A histidine on a strand, flanked in the binding site by phenylalanines and charged loops, marks this surface of the cellobiose-specific EIIA component of the PTS system from Lactiplantibacillus.

Target: MGLFSFGKKVKLYAPVDGTLIDLATVAAGQTGFAVTPERHHIFSPVTGTVSALIPEQNAIELAAGKLTVRLRMGVNTSATPATYVHEGDQVTPETPLAFVDQEQAAENGEDMTVLVVVDKGGQPAEKISLSTSGQVSHDQEVATVVAK

Starting design, a 76-residue minibinder that meets it with two helices: DEDDVRVRVEPRRRGNRYELRLYLTGRGAGRRRSRIRRELYELLEEIYDESGMDRETFVRLSRRVFRELRRILRRR

Backbone model:
């Protein structure tokens, strides 16, 4: 029974000020959301723990209950984020994770869309419920996912 | 007298030095900690965009500012 297995909802938050867009626009077949950033600082999209730093992918992985949340800071970019956190750190949507010079990236013609990808045990999470659209601010709840 | 927490930030550049003055005053019930955090966040972004500060220097500044803000806004 899913309730005995604890079907807890995990809230997801915008990691950066910008425009919320459908993840399918940039990453078909994955569960989550994306933001076209208007600001440099990237914050945690969840309350959880930093489980990995993956600099070769400009990504940070976060554990939120049984969910793995992968924050990707740009699509096919040479920009190198400056990270403020380390593996094992406890974070909330108010915690800054990284700095990415969005103006420099735009001058280089790079797509700095920030992706929040959610999976469960290595599989895409089955359902995500978006609670808003359009312009978002960091620390703003934008979605929920049922974790199991 | 004001009971509200007020945030005022005055970034300045003076020659080859950067100065950030942060004024947190009051002990108010009227201001949310999220508003304080938002104002400081927006100002840091503005400082980077306007000051000509290099990336490494700005990251060091921001890391310290975020650490101090967390300390101030949490109970000790």
């Amino acid at each position: 029974m899913g309730l005995f297995s604890f079907g807890k909802k995990v809230k997801l938050y915008a990691p950066v000020d910008g425009t919320l867009i459908d993840l399918a626009t940039v990453a078909a077949g994955q569960t989550g959301f994306a933001v076209t950033p208007e600001r440099h600082h990237i914050f945690s999209p969840v309350t959880g723990t930093v489980s990995a730093l993956i600099p070769e992918q400009n990504a940070i992985e976060l554990a939120a209950g049984k969910l793995t949340v992968r924050l990707r800071m740009g699509v096919n970019t040479s920009a190198t984020p400056a990270t403020y956190v380390h593996e094992g750190d406890q974070v909330t949507p108010e915690t800054p994770l990284a700095f990415v010079d969005q103006e420099q990236a735009a001058e280089n013609g790079e797509d700095m869309t920030v992706l929040v990808v959610v999976d469960k045990g290595g599989q895409p999470a089955e359902k995500i419920s978006l609670s808003t659209s359009g312009q978002v601010s960091h620390d703003q709840e934008v979605a929920t996912v049922v974790a199991k | 007298d004001e009971d509200d927490v007020r945030v005022r930030v005055e970034p300045r550049r003076r020659g080859n030095r950067y100065e950030l003055r942060l004024y947190l005053t009051g002990r108010g019930a009227g201001r949310r900690r999220s508003r304080i955090r938002r104002e400081l966040y927006e100002l840091l972004e503005e400082i980077y965009d306007e000051s000509g500060m290099d990336r490494e220097t700005f990251v060091r500044l921001s890391r310290r500012v975020f650490r101090e803000l967390r300390r101030i806004l949490r109970r000790r």

All structures and binding changes here are computed predictions, not observations. Each variant mutates the incumbent, the best binder so far.

## Variant 1

Problem: Only gains in predicted binding are worth the budget. Does Tyr41Thr/Phe58Asp qualify?

Solution: It doesn't; predicted binding drops sharply, and no reliable docking emerges. In the incumbent, Tyr41 lies against target Asp17, Arg39, His41, Phe43 and His138, and Phe58 against target His41 and Phe99. Replacing both rings with small polar groups probably strips away too much nonpolar contact.

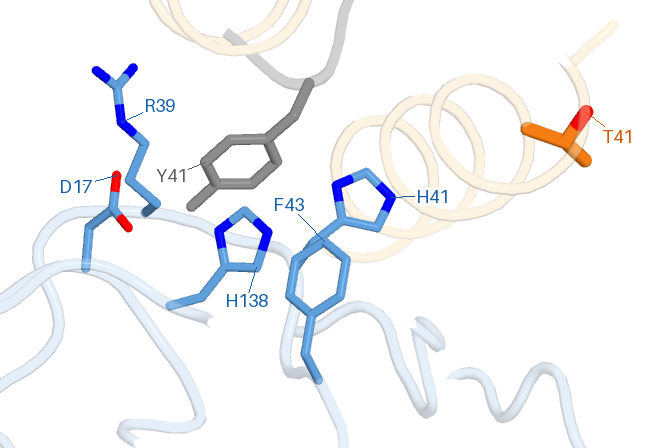
Tyr41Thr overlaid on the earlier pose near target Asp17, Arg39, His41, Phe43 and His138, with the old side chain gray, the new orange and the target blue. Here and below, any dashes link polar atoms that lie close in one sampled model; the description keeps to bonds found in a majority of the models.

## Variant 2

Problem: How does Tyr41Phe/Arg55Pro compare with the incumbent?

Solution: It is predicted to outperform it and becomes the incumbent. Phe41 keeps tyrosine's neighbours but loses the hydrogen bond to target Asp17. Pro55, in the second helix, still touches target Phe99 but gives up Ala82 and the Thr80 backbone. Those polar contacts appear dispensable, though neither mutation can be credited alone.

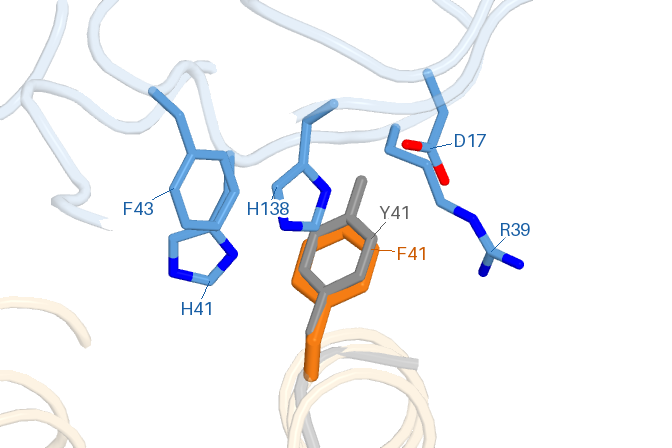
Tyr41Phe beside target Asp17, Arg39, His41, Phe43 and His138.

## Variant 3

Problem: Does Ser34Lys/Glu42Asp do anything to binding?

Solution: Not really; the prediction is neutral, so the incumbent stays. Position 34 makes no lasting contact either way, and the shorter Asp42 preserves the salt bridge to target Arg39.

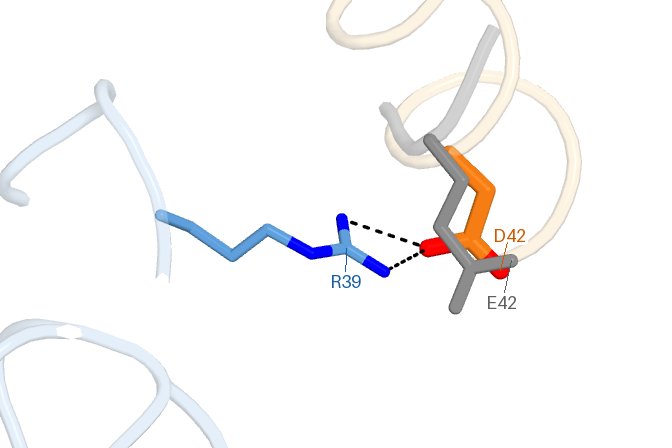
Glu42Asp beside target Arg39.

## Variant 4

Problem: Arg63Lys/Phe66Ile: keep or toss?

Solution: Keep; predicted binding improves, giving a new incumbent. Lys63 rests on target Tyr84 as arginine did. Ile66 retains Tyr84 but releases target His41, Phe43 and Pro96, while binder Phe41 gains Pro96 and leaves Asp17. The smaller side chain may let its neighbour settle, although the mutations are not tested separately.

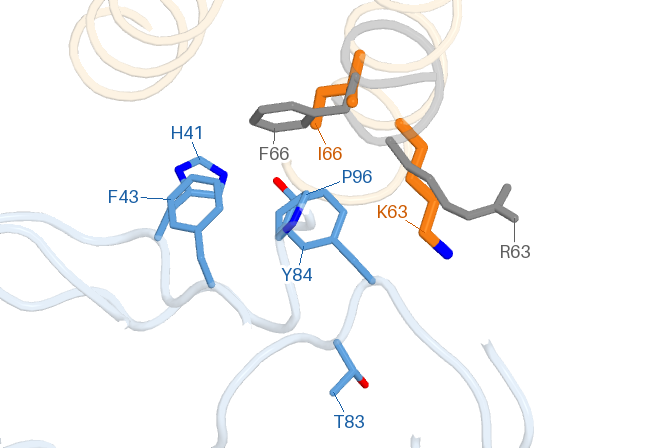
Phe66Ile and Arg63Lys near target His41, Phe43, Tyr84 and Pro96.

## Variant 5

Problem: Briefly: Glu42Asp/Glu45Asp and binding?

Solution: The pair impairs predicted binding and is dropped. Glu45, in the first helix, hydrogen-bonds to the backbones of target His40 and His41 and to the His41 side chain. Asp45 loses the His41 backbone bond and the packing against Arg39 and His41, suggesting insufficient reach. Asp42 keeps its salt bridge but approaches like-charged target Asp17.

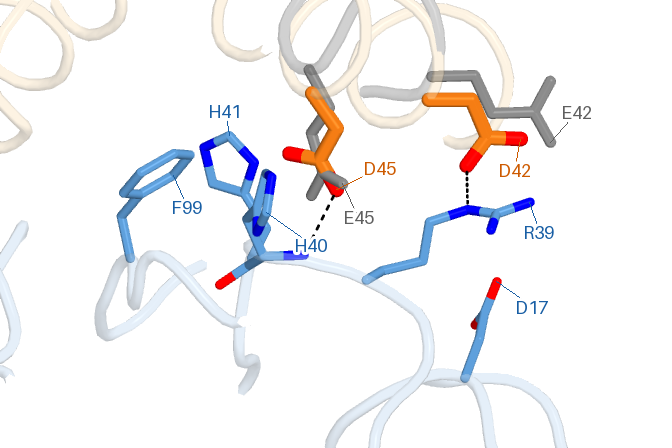
Glu45Asp and Glu42Asp near target Asp17, Arg39, His40 and His41.

## Variant 6

Problem: Does Arg37Lys/Phe41Tyr favour binding or disfavour it?

Solution: The prediction strongly disfavours it, and the incumbent stands. The binder shifts, taking Tyr41 to target Gly2, Leu3 and Phe4. Lys37 keeps none of arginine's links to target Glu94, His138 and Asp139. Since tyrosine occupies the original site in the starting design, its hydroxyl alone is an incomplete explanation.

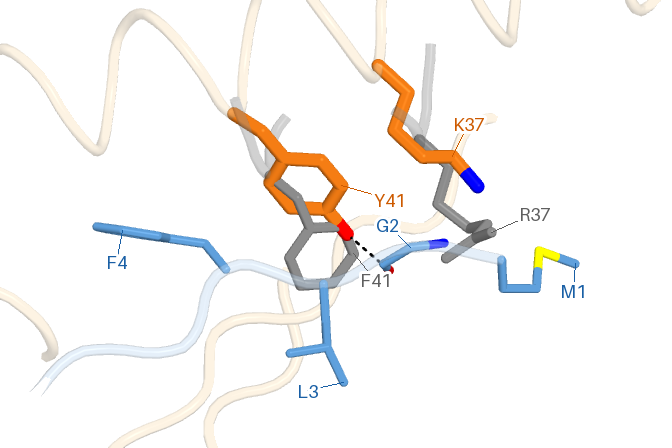
Phe41Tyr and Arg37Lys, with the old binder overlaid on the new pose, near target Met1, Gly2, Leu3 and Phe4.

## Variant 7

Problem: On a budget for improvements only, does Glu45Met/Phe58Tyr qualify?

Solution: It doesn't; predicted binding falls steeply. Met45 touches only target His40 and forms none of glutamate's hydrogen bonds, while Tyr58 keeps phenylalanine's partners. The lost carboxylate is the likelier cause.

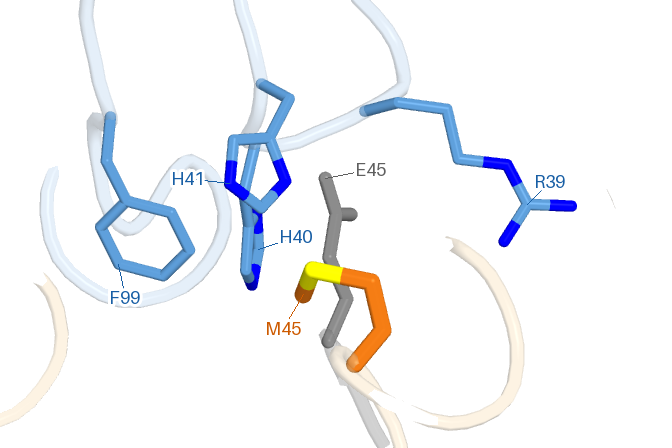
Glu45Met near target Arg39, His40, His41 and Phe99.

## Variant 8

Problem: How does Glu45Leu/Val59Thr measure up to the incumbent?

Solution: It is predicted to underperform badly, with no dependable placement on the target. Leucine cannot supply Glu45's hydrogen bonds, and threonine adds a hydroxyl where Val59 meets target Ala82, Tyr84 and Phe99. Either could hurt.

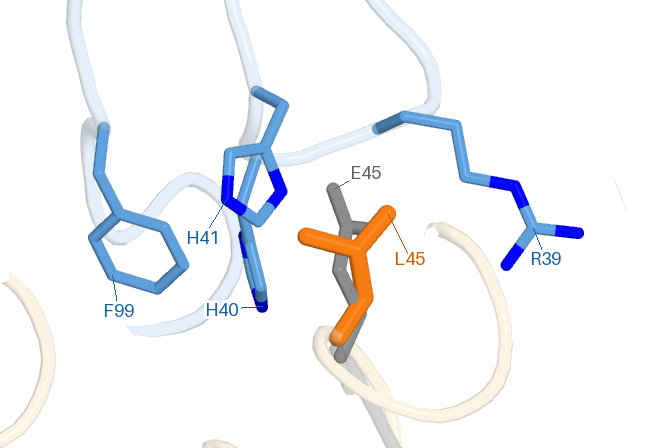
Glu45Leu overlaid on the earlier pose near target Arg39, His40, His41 and Phe99.

## Variant 9

Problem: Does Glu45Asp alone affect binding?

Solution: Yes, it weakens predicted binding and is set aside. The bond to the target His41 backbone again disappears, as does binder Phe58's contact with that histidine. The charge is unchanged, so glutamate's extra methylene seems to matter.

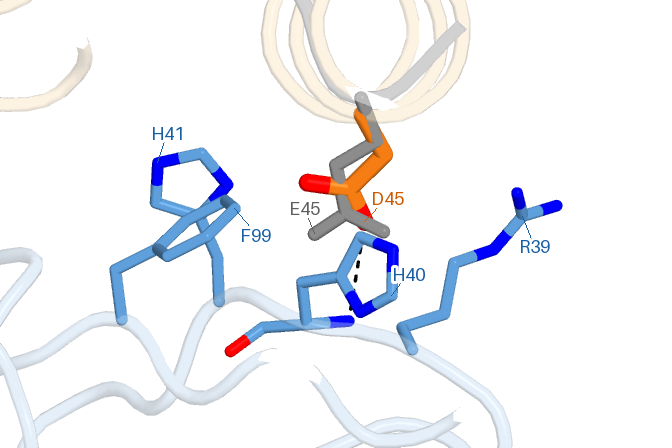
Glu45Asp near target Arg39, His40, His41 and Phe99.

## Variant 10

Problem: Tyr48Asp/Lys63His: keep or toss?

Solution: Toss; predicted binding is far worse and the docking uncertain. Tyr48 ordinarily lies against target His40, Phe99 and Asp101, hydrogen-bonding to the last. Aspartate removes the ring and could repel Asp101. Replacing Lys63 beside target Tyr84 may also contribute.

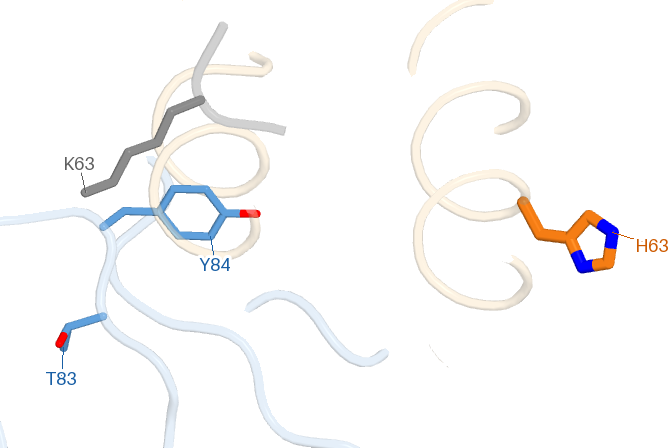
Lys63His overlaid on the earlier pose near target Thr83 and Tyr84.

## Variant 11

Problem: Briefly: Arg37Tyr/Glu45Tyr and binding?

Solution: The pair severely impairs predicted binding and is discarded. Tyr37 trades arginine's polar links for target Phe43 and Pro96. Tyr45 abandons the target backbone bonds and reaches Phe99, Asp101 and Glu103, while binder Tyr48 loses target His40. New aromatic contacts apparently cannot replace the polar anchors.

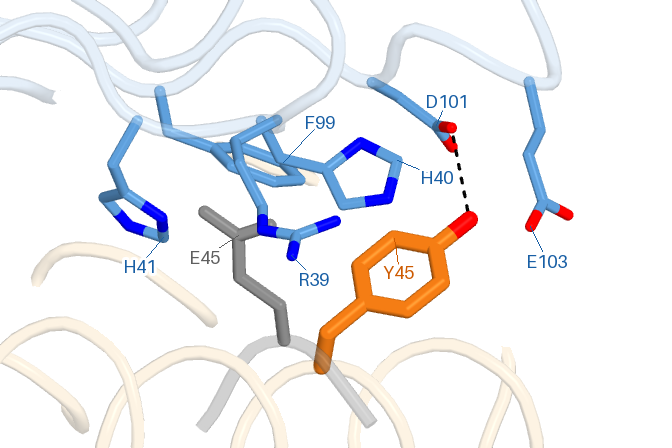
Glu45Tyr near target His40, His41, Phe99, Asp101 and Glu103.

## Variant 12

Problem: Does Arg32Asn favour binding or disfavour it?

Solution: The prediction favours it, and it becomes the incumbent. Neither side chain at this first-helix position holds onto the target, so contacts do not explain the gain.

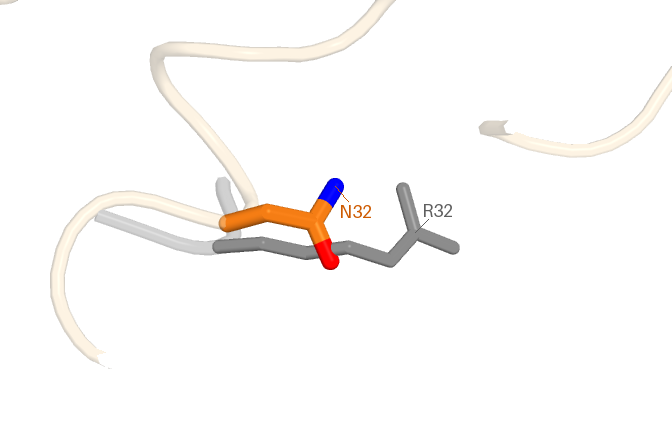
Arg32Asn, with no target residue close enough to draw.

## Variant 13

Problem: Does Ser34Lys/Leu44Met earn a place in a budget reserved for gains?

Solution: It doesn't; predicted binding goes down. Lys34 forms a salt bridge with target Asp139 while binder Arg37 loses its own, so the new bridge may merely replace the old. Position 44 stays off the interface, and the cause remains unresolved.

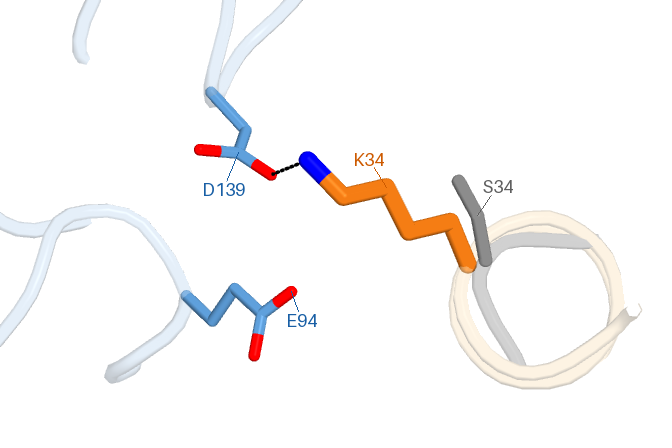
Ser34Lys near target Glu94 and Asp139.

## Variant 14

Problem: How does Tyr48Asn fare against the incumbent?

Solution: It is predicted to underperform by a wide margin, and no convincing complex forms. Even a neutral replacement is costly, suggesting that spanning target His40, Phe99 and Asp101 takes tyrosine's ring and reach.

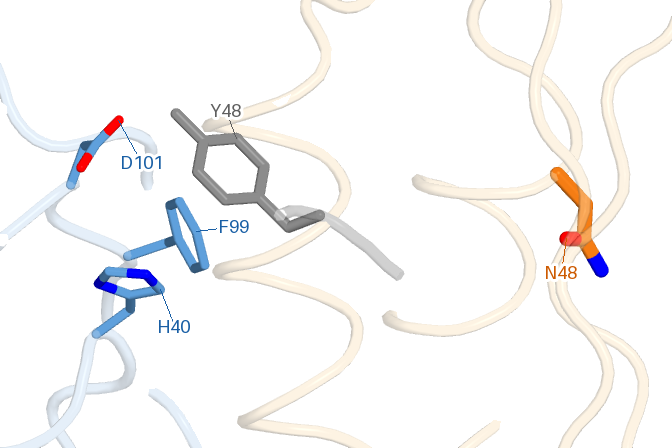
Tyr48Asn overlaid on the earlier pose near target His40, Phe99 and Asp101.

## Variant 15

Problem: Does Phe58Leu/Arg70Glu change binding at all?

Solution: Not really; it is predicted to be neutral and is not adopted. Leu58 keeps target Phe99 but loses His41, and position 70 has no persistent partner. Binder Arg37 also lets go of target His138 and Asp139, so those links may be optional.

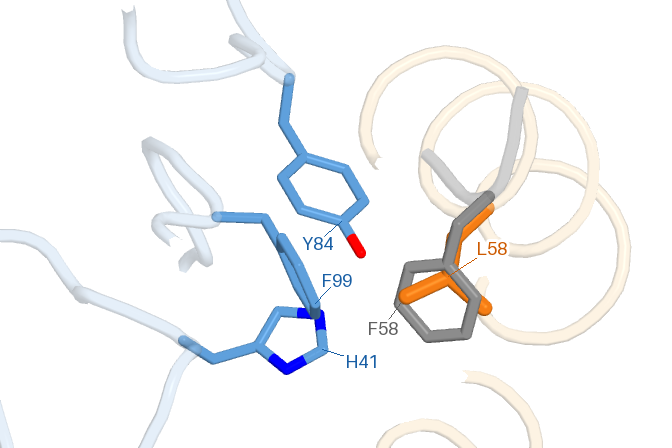
Phe58Leu near target His41, Tyr84 and Phe99.

## Variant 16

Problem: Arg27Lys: keep or toss?

Solution: Either; predicted binding is essentially unaffected, and Arg27 stays. This loop position keeps its charge and makes no regular contact with the target.

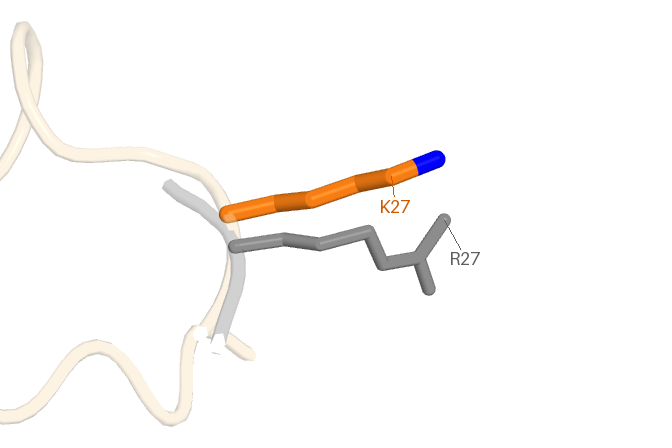
Arg27Lys, with no target residue near enough to show.

## What the target wants

The best design carries Arg32Asn/Tyr41Phe/Arg55Pro/Arg63Lys/Phe66Ile and is predicted to bind far better than the start, with a confidently modelled interface.

Final design: DEDDVRVRVEPRRRGNRYELRLYLTGRGAGRNRSRIRRELFELLEEIYDESGMDPETFVRLSKRVIRELRRILRRR

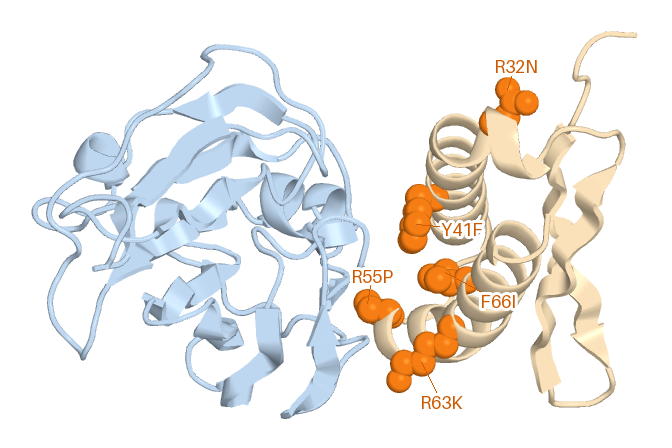
The final complex, with the target pale blue, the binder pale orange and the mutated side chains as orange spheres.

The predictions most clearly favour two first-helix anchors: Glu45, whose carboxylate reaches target His40 and His41, and Tyr48, spanning target His40, Phe99 and Asp101. Evidence from paired mutations also supports Phe41 against target His41, Phe43 and Pro96, Arg37 beside target Glu94, and either acid at position 42 facing target Arg39.

On the second helix, they favour nonpolar cover for target Phe99 and Tyr84: Pro55, Phe or Leu at 58, Val59 and Ile66, with Lys63 alongside.

The predictions argue against shortening Glu45 or removing its carboxylate, putting small polar residues in place of the rings at 41, 48 and 58, and assuming that an added contact means stronger predicted binding.